# Nanobody variants against a VOC domain-containing protein

A tyrosine flanked by a glycine and an aspartate lies on one β-strand of the target, a VOC domain-containing protein from Actinomycetes. The surrounding site is formed mostly by strands and loops, with both hydrophobic and charged side chains. All structures and outcomes here are computational predictions of binding, not measurements.

Target sequence: MSIATLRGVTLDCADPRALARFYQELTGMQLGYDSDEFVALTDGSGCDLGFQRVDGYRAPQWPGQDVPQQMHLDLRVADLDAAEKSALGCGAVRPDHQPGGDRWRVLLDPAGHPFCLVTG

Starting nanobody: EVQLVESGGGLVQAGGSLRLFCAASGFTVSDYQMSWLRQAPGKRREWVALIQKEGRINYADSVKDRFTISRDNAKNTVSLQMNSLKPEDTAIYFCARFEGEAKGDIHILFEYWGQGTQVTVSS

Predicted complex (target, then binder):
Amino acid sequence: MSIATLRGVTLDCADPRALARFYQELTGMQLGYDSDEFVALTDGSGCDLGFQRVDGYRAPQWPGQDVPQQMHLDLRVADLDAAEKSALGCGAVRPDHQPGGDRWRVLLDPAGHPFCLVTG
Amino acid sequence: EVQLVESGGGLVQAGGSLRLFCAASGFTVSDYQMSWLRQAPGKRREWVALIQKEGRINYADSVKDRFTISRDNAKNTVSLQMNSLKPEDTAIYFCARFEGEAKGDIHILFEYWGQGTQVTVSS
Repeated sequence: MSIATLRGVTLDCADPRALARFYQELTGMQLGYDSDEFVALTDGSGCDLGFQRVDGYRAPQWPGQDVPQQMHLDLRVADLDAAEKSALGCGAVRPDHQPGGDRWRVLLDPAGHPFCLVTG
Repeated sequence: EVQLVESGGGLVQAGGSLRLFCAASGFTVSDYQMSWLRQAPGKRREWVALIQKEGRINYADSVKDRFTISRDNAKNTVSLQMNSLKPEDTAIYFCARFEGEAKGDIHILFEYWGQGTQVTVSS
């Protein structure tokens, strides 16, 4: 018995539609809400991925705490190398710092948020 | 108080057409984003079409050029005209209202759903 269920996570960005398109290509989640200021993706699970426009948006500077990450997503993939290649093709950037070694990958999305590719 | 009731579902042969209706009460459909979603047996619920309050329309790639969303402000309804139906379109179809609310740097999305209407496309 729980008090709440996770209904979603919202990422700040300069361009909600562009960031939503990136995650839609990456995850296959579908458009659930569309506006100039806010876009949401859904996969029918009840947990949405949201993207909200912030005026004067400042991308995180990862690694480090000068402009800290807000949070990060962990995305389950079948194969780290294949998924990284595909994500880079969708507009992700691979930072030099990789604390996960052979076990996970850190990439940056088009808004500069770090996210992780993980298996299992 | 907010209610959405879907209707118009049924059994139809592949290649046929069907028109779904969503009757709204407790609000005016043109004031909100209205959407159609569907859930096939054993599948996740998926988005089909939306119409924003200012009239912008989007469709899922799988139904583009076959389905048309529209609204009738006099009847306070949203409709989904479905042409060239395929067995893959078999699903429960849901009408939904989405209400975005913003305060500063916080956006919240409120969702209201109907109970759905069954569409079955036989091959």

Residues are numbered sequentially along each chain, without an antibody numbering scheme. Each variant is made from, and compared with, the current lead, initially the starting nanobody.

## R56L

R56L leaves computed binding about the same and is not kept. It replaces a positive charge in CDR2 with a hydrophobic side chain, but neither design is placed reliably on the target, so there are no contacts to compare.

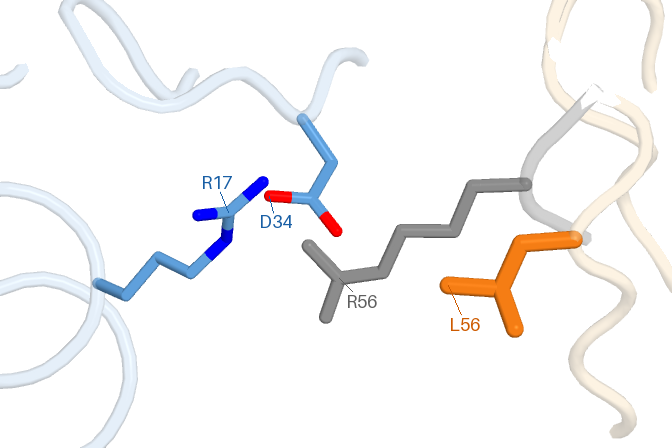
R56L near target R17 and D34, with the old side chain in gray, the new one in orange and target residues in blue. These views use one predicted model apiece and draw its polar contacts as dashes; the text counts only contacts that most of the models share.

## F98V

With F98V, computed binding goes down, and phenylalanine stays. CDR3 exchanges an aromatic ring for a small branched side chain. The binding geometry is uncertain in both designs, so no particular contact can be blamed.

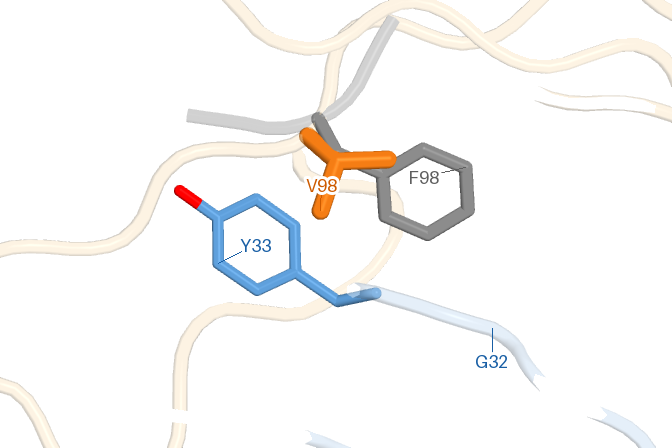
F98V with target G32 and Y33.

## A102R

A102R is predicted to improve binding and becomes the current lead. The nanobody now adopts a defined position, with this CDR3 arginine forming a salt bridge to target E37 and a hydrogen bond to the backbone of target R53. Alanine's methyl group can do neither, and these gains apparently outweigh the nearby positive charge of R53.

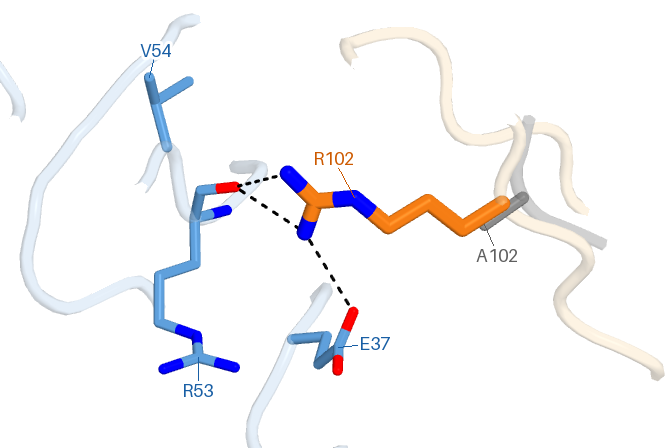
A102R with target E37, R53 and V54.

## H107S/L109I

Computed binding goes up with H107S/L109I, and both CDR3 mutations are carried forward. Serine keeps histidine's packing against target F38 and its backbone hydrogen bond to target Q52, while adding packing and another hydrogen bond with that glutamine. Isoleucine reproduces leucine's contacts: a backbone hydrogen bond to target R7 and packing against target Y33 and F38. The new contacts suggest a role for serine, but neither mutation is tested alone.

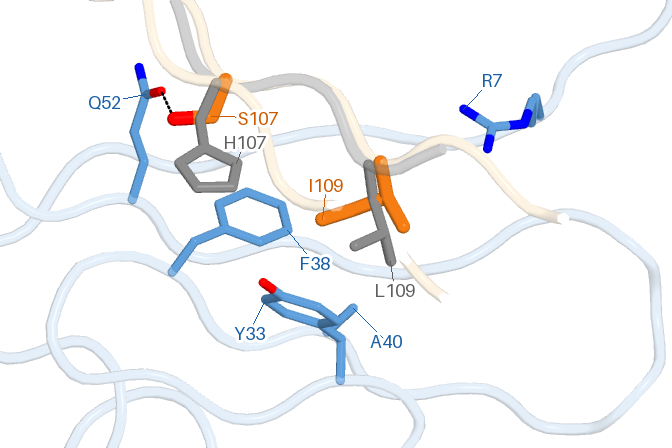
H107S/L109I with target R7, Y33, F38 and Q52.

## R56Q

R56Q is predicted to impair binding and is dropped. The CDR2 arginine lies close to target R17, also positive, whereas glutamine makes no lasting contact. Removing a like charge might be expected to help, so the contacts do not explain this result.

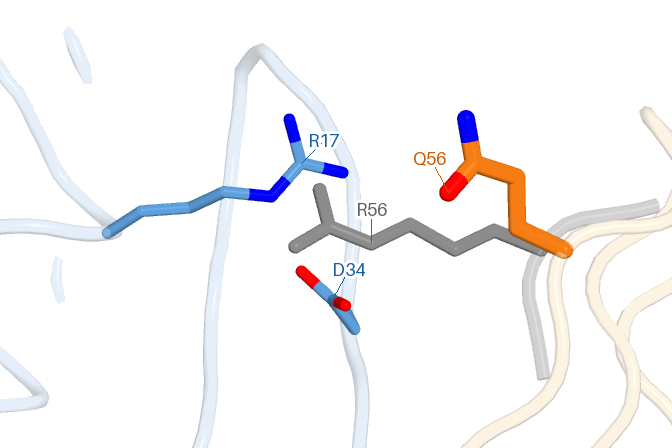
R56Q with target R17 and D34.

## R102K/I106F/S107A

R102K/I106F/S107A sends computed binding sharply down, and the current lead stands. Lysine preserves the bonds to target E37 and R53, and position 106 only grazes target Q52 with either side chain. Alanine keeps serine's packing and backbone bond but lacks the hydroxyl that bonds to that glutamine. Elsewhere, binder D105 gains contact with target V54, while binder W47 loses target L31. The missing hydroxyl plausibly contributes, although the three effects cannot be separated.

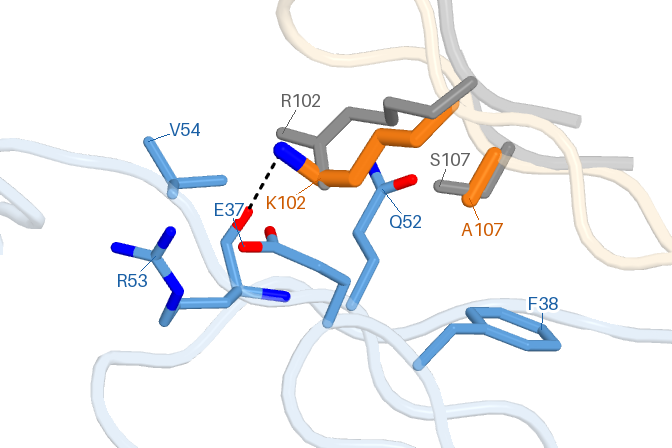
R102K and S107A with target E37, F38, Q52 and R53.

## L50V/E99D/G100Q

L50V/E99D/G100Q is predicted to impair binding severely and is discarded. In CDR2, the shorter valine loses leucine's contact with target L31, as does binder N58. In CDR3, aspartate brushes target Y33 where glutamate had no stable partner. Glutamine packs against target Y33 and F38, but glycine's backbone hydrogen bond to the tyrosine disappears. The new packing may be too little to offset these losses.

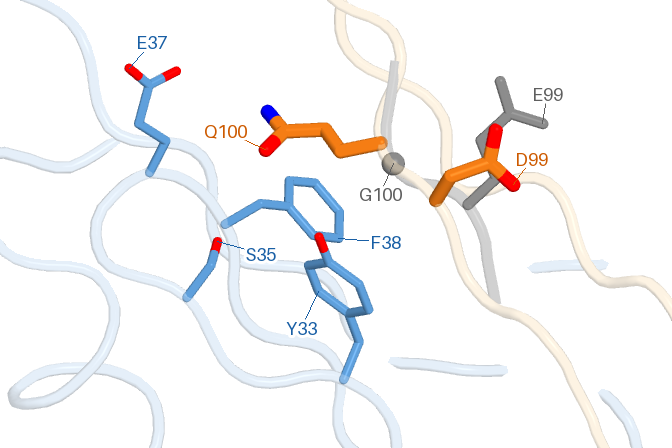
E99D and G100Q with target Y33, S35, E37 and F38.

## D105I

Computed binding holds steady with D105I, so aspartate remains. Both residues hydrogen-bond to target Q52 through the CDR3 backbone, which probably explains why such different side chains are tolerated.

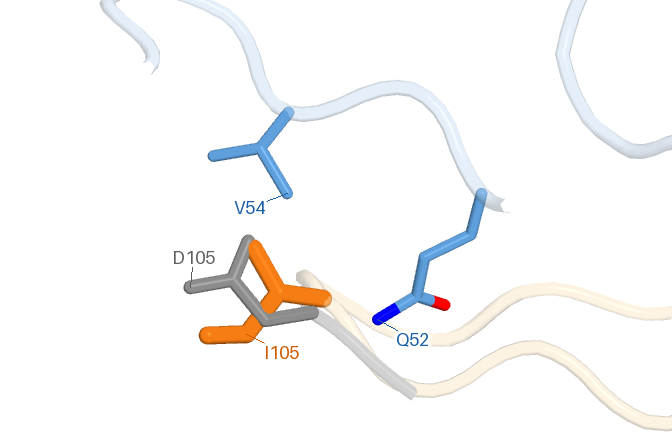
D105I with target Q52 and V54.

## F98I

F98I brings computed binding down and is not adopted. Isoleucine still rests against target Y33, as phenylalanine does. Together with F98V, this suggests that a broad aromatic ring suits the position better than a branched aliphatic group.

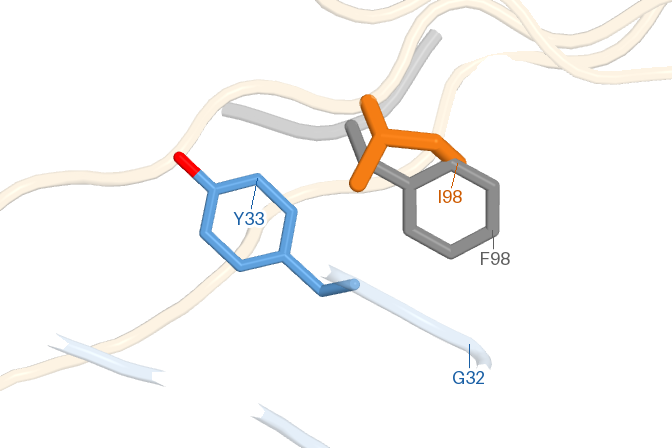
F98I with target G32 and Y33.

## I109F/F110I

With I109F/F110I, computed binding goes down steeply, and neither mutation is kept. The ring at 109 retains isoleucine's contacts and also reaches target G32, A40 and D48, while position 110 still only skims target R7. Binder F98 gains contact with target G32, but framework R44 loses its packing against target G44 and S45, and binder N58 loses target L31. The added bulk may displace other parts of the interface, though an effect of F110I on loop shape is also possible.

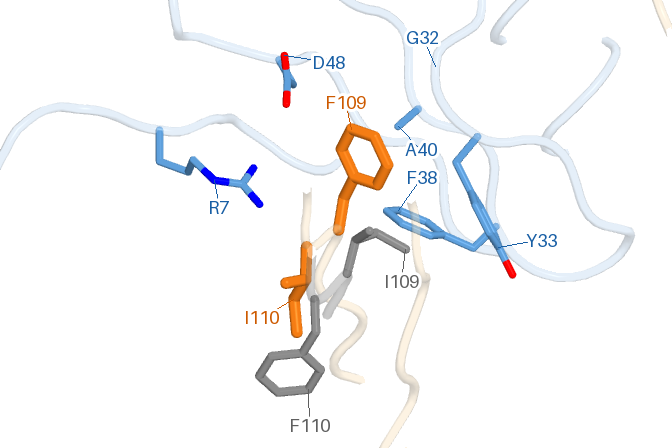
I109F/F110I with target R7, G32, Y33, F38, A40 and D48.

## R56Y/N58G/R102H

R56Y/N58G/R102H is predicted to impair binding greatly and is set aside. Tyrosine removes the like charge near target R17 but scarcely reaches target D34. Glycine gives up asparagine's packing against target L31 and hydrogen bond to D34. Histidine lies against target E37 and F38 without arginine's salt bridge or its bond to target R53. Binder D105 gains contact with target V54, but binder E111 loses its salt bridge to target R7. These scattered polar losses probably add up.

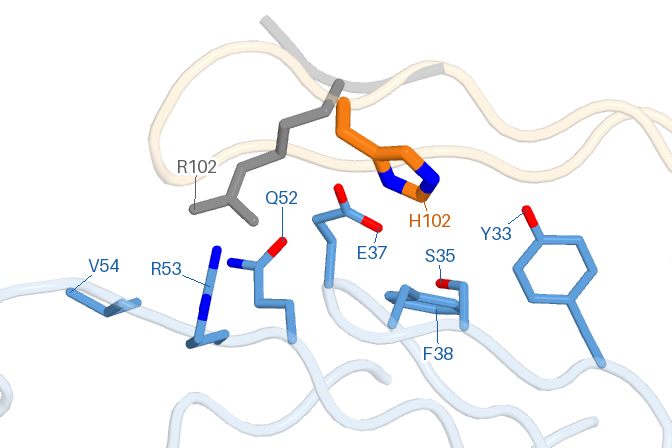
R102H with target E37, F38 and R53.

## Q52H/R102Y

Computed binding goes far down with Q52H/R102Y, leaving the current lead in place. The binder's own Q52, in CDR2, only grazes target R17 and D34, whereas histidine packs against D34. Tyrosine at 102 contacts target E37 and R53 and keeps the bond to the latter's backbone, but cannot form a salt bridge. Binder S107 also stops packing against target Q52. Lost charge may matter, although the earlier lysine variant also fares poorly, and neither replacement is tested alone.

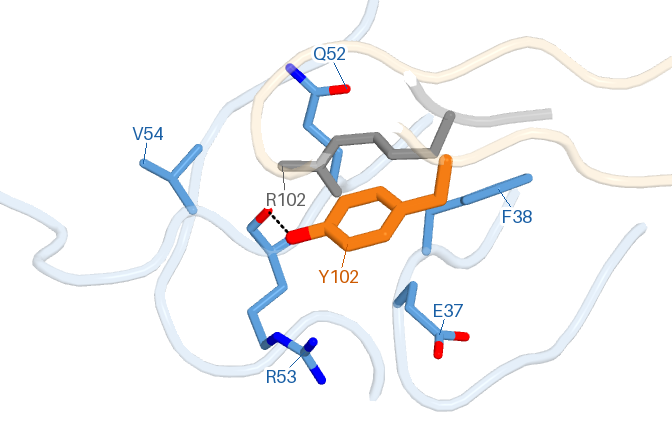
R102Y with target E37, F38, Q52 and R53.

## E99I

E99I makes little difference to computed binding and is not retained. Glutamate has no persistent partner on the target and isoleucine merely brushes target Y33, consistent with a peripheral role for this CDR3 position.

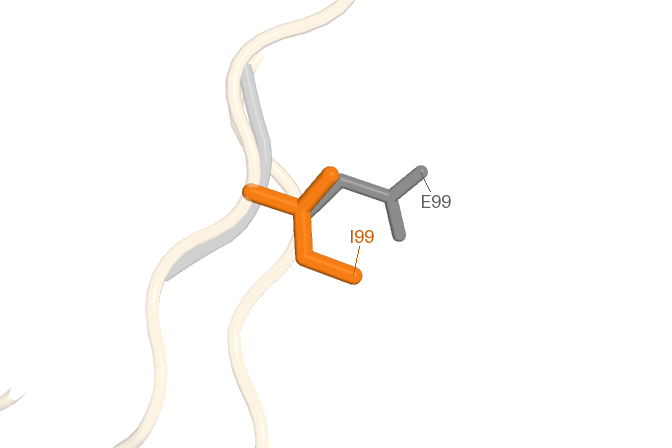
E99I, with no target residue close enough to be drawn.

## F98A/F110I

F98A/F110I is predicted to impair binding drastically and is rejected. In the current lead, F98 lies against target Y33 and F110 lightly touches target R7. Without both rings, the nanobody no longer has a reliable placement. This agrees with the other replacements of F98, but F110I, present in two strongly disfavored variants, may share responsibility.

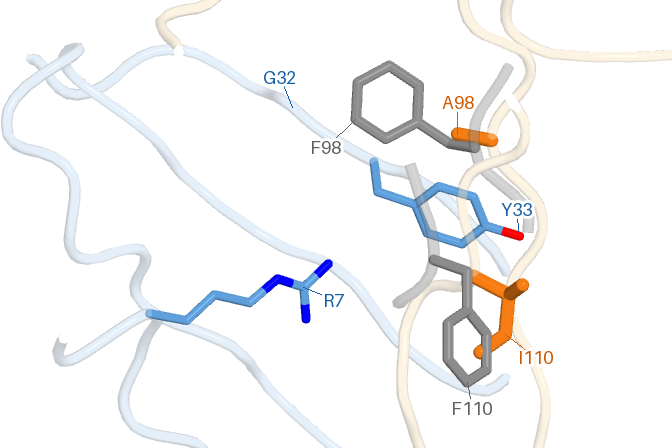
F98A/F110I with target R7, G32 and Y33.

## D105S

After D105S, computed binding is essentially unchanged, and the current lead stays. Serine maintains the backbone hydrogen bond to target Q52, again suggesting that aspartate's side chain contributes little.

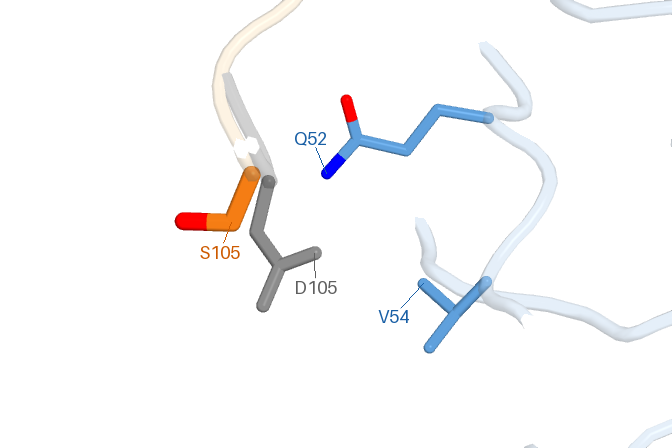
D105S with target Q52 and V54.

## Q52N/G100V/D105R

Q52N/G100V/D105R is predicted to improve binding and becomes the current lead. Asparagine, though shorter than glutamine, replaces marginal contacts with hydrogen bonds to the backbone and side chain of target D34. Valine trades glycine's backbone bond to target Y33 for hydrophobic packing against target Y33 and F38. Arginine keeps the backbone bond to target Q52 and adds a salt bridge to target D12, which aspartate, isoleucine and serine cannot form. Packing against target Q52 also passes from binder S107 to R102. Each mutation offers a plausible gain, but none is isolated.

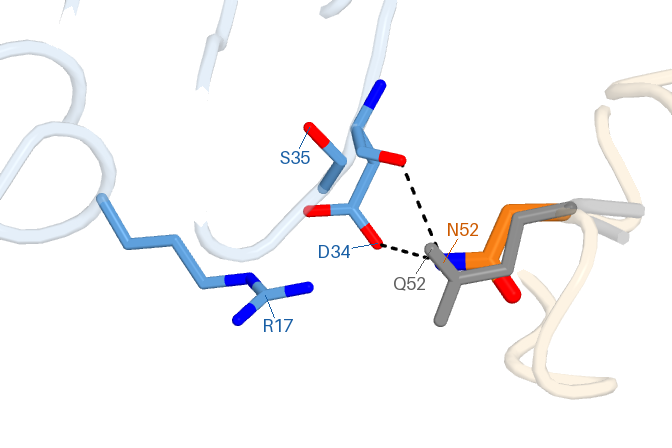
Q52N with target R17, D34 and S35.

## Q33I/R56G/V100M

Q33I/R56G/V100M drives computed binding far down and is not carried forward. In CDR1, isoleucine packs against target Y33 and D34 but cannot reproduce glutamine's hydrogen bonds to the backbone of target G32 and D34. Glycine loses arginine's packing against target R17, and methionine extends valine's contacts to target E37. Binder L50 gains contact with target G32, but binder N52 loses its bond to the target D34 backbone, and framework R44 its salt bridge to target D43. Extra packing seems a poor substitute for these polar bonds.

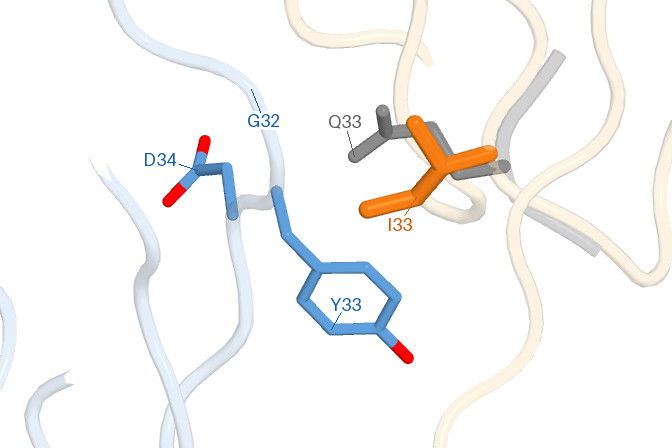
Q33I with target G32, Y33 and D34.

## E54Y/E99K/R105N

Computed binding stays about level with E54Y/E99K/R105N, so the current lead is retained. In CDR2, tyrosine packs against target S35 and D36 and hydrogen-bonds to target E37, where glutamate had no stable contact. Position 99 still only grazes target Y33. Asparagine loses the salt bridge to target D12 but keeps its backbone bond and contacts target V54, and packing against target Q52 returns from binder R102 to S107. Gains and losses may cancel.

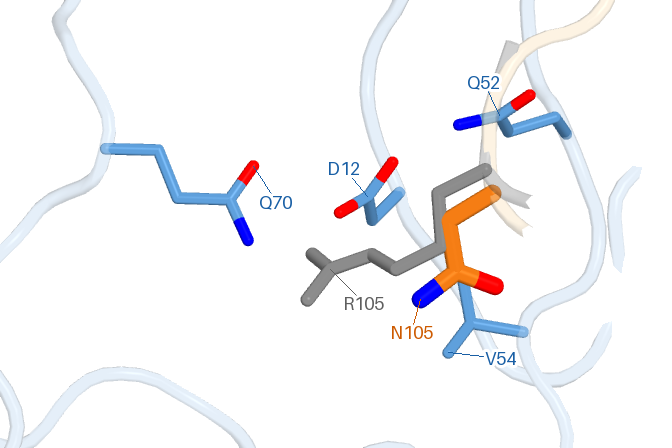
R105N with target D12, Q52, V54 and Q70.

## Q52N/G100V/A102R/D105R/H107S/L109I

The best design overall carries these six mutations. Its computed binding is far above that of the start, and its interface is predicted with moderate confidence.

Final sequence: EVQLVESGGGLVQAGGSLRLFCAASGFTVSDYQMSWLRQAPGKRREWVALINKEGRINYADSVKDRFTISRDNAKNTVSLQMNSLKPEDTAIYFCARFEVERKGRISIIFEYWGQGTQVTVSS

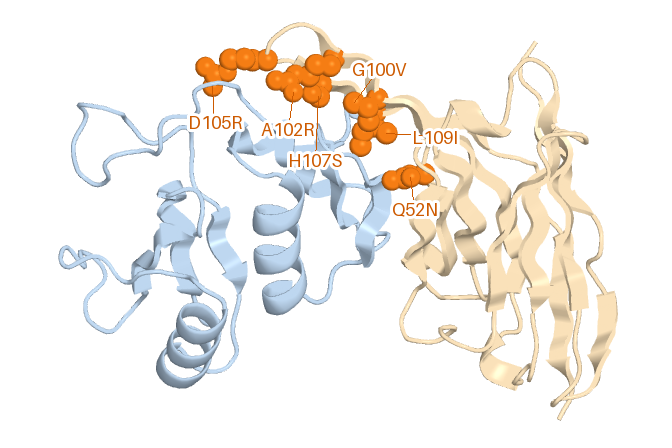
The whole final complex, with the target in pale blue, the binder in pale orange and side chains that differ from the start as orange spheres.

The predictions favor a binder that covers the target's aromatic pair, with a ring at 98 against target Y33, valine at 100 against target Y33 and F38, and isoleucine at 109 against F38. Binder W47, L50 and N58 cover neighboring target L31.

Around this patch, they favor hydrogen-bonding side chains: binder Q33 and N52 along the target strand from G32 to D34, and binder S107 at target Q52. Salt bridges join binder R44, R105 and E111 to target D43, D12 and R7, respectively. Arginine at 102 provides the only predicted gain isolated by a single mutation. In the final model it bonds to the target R53 backbone and packs against target Q52, although its earlier salt bridge is no longer seen. Arginine is also preferred to glutamine at 56, despite nearby target R17.

Binder position 99 tolerates substitution, as does 105, whose backbone bond survives every replacement tried. The predictions argue against shrinking F98 and, less certainly because the mutations come in groups, against enlarging I109, shortening L50, replacing R102 or F110, or removing the polar side chains at 33, 58 and 107.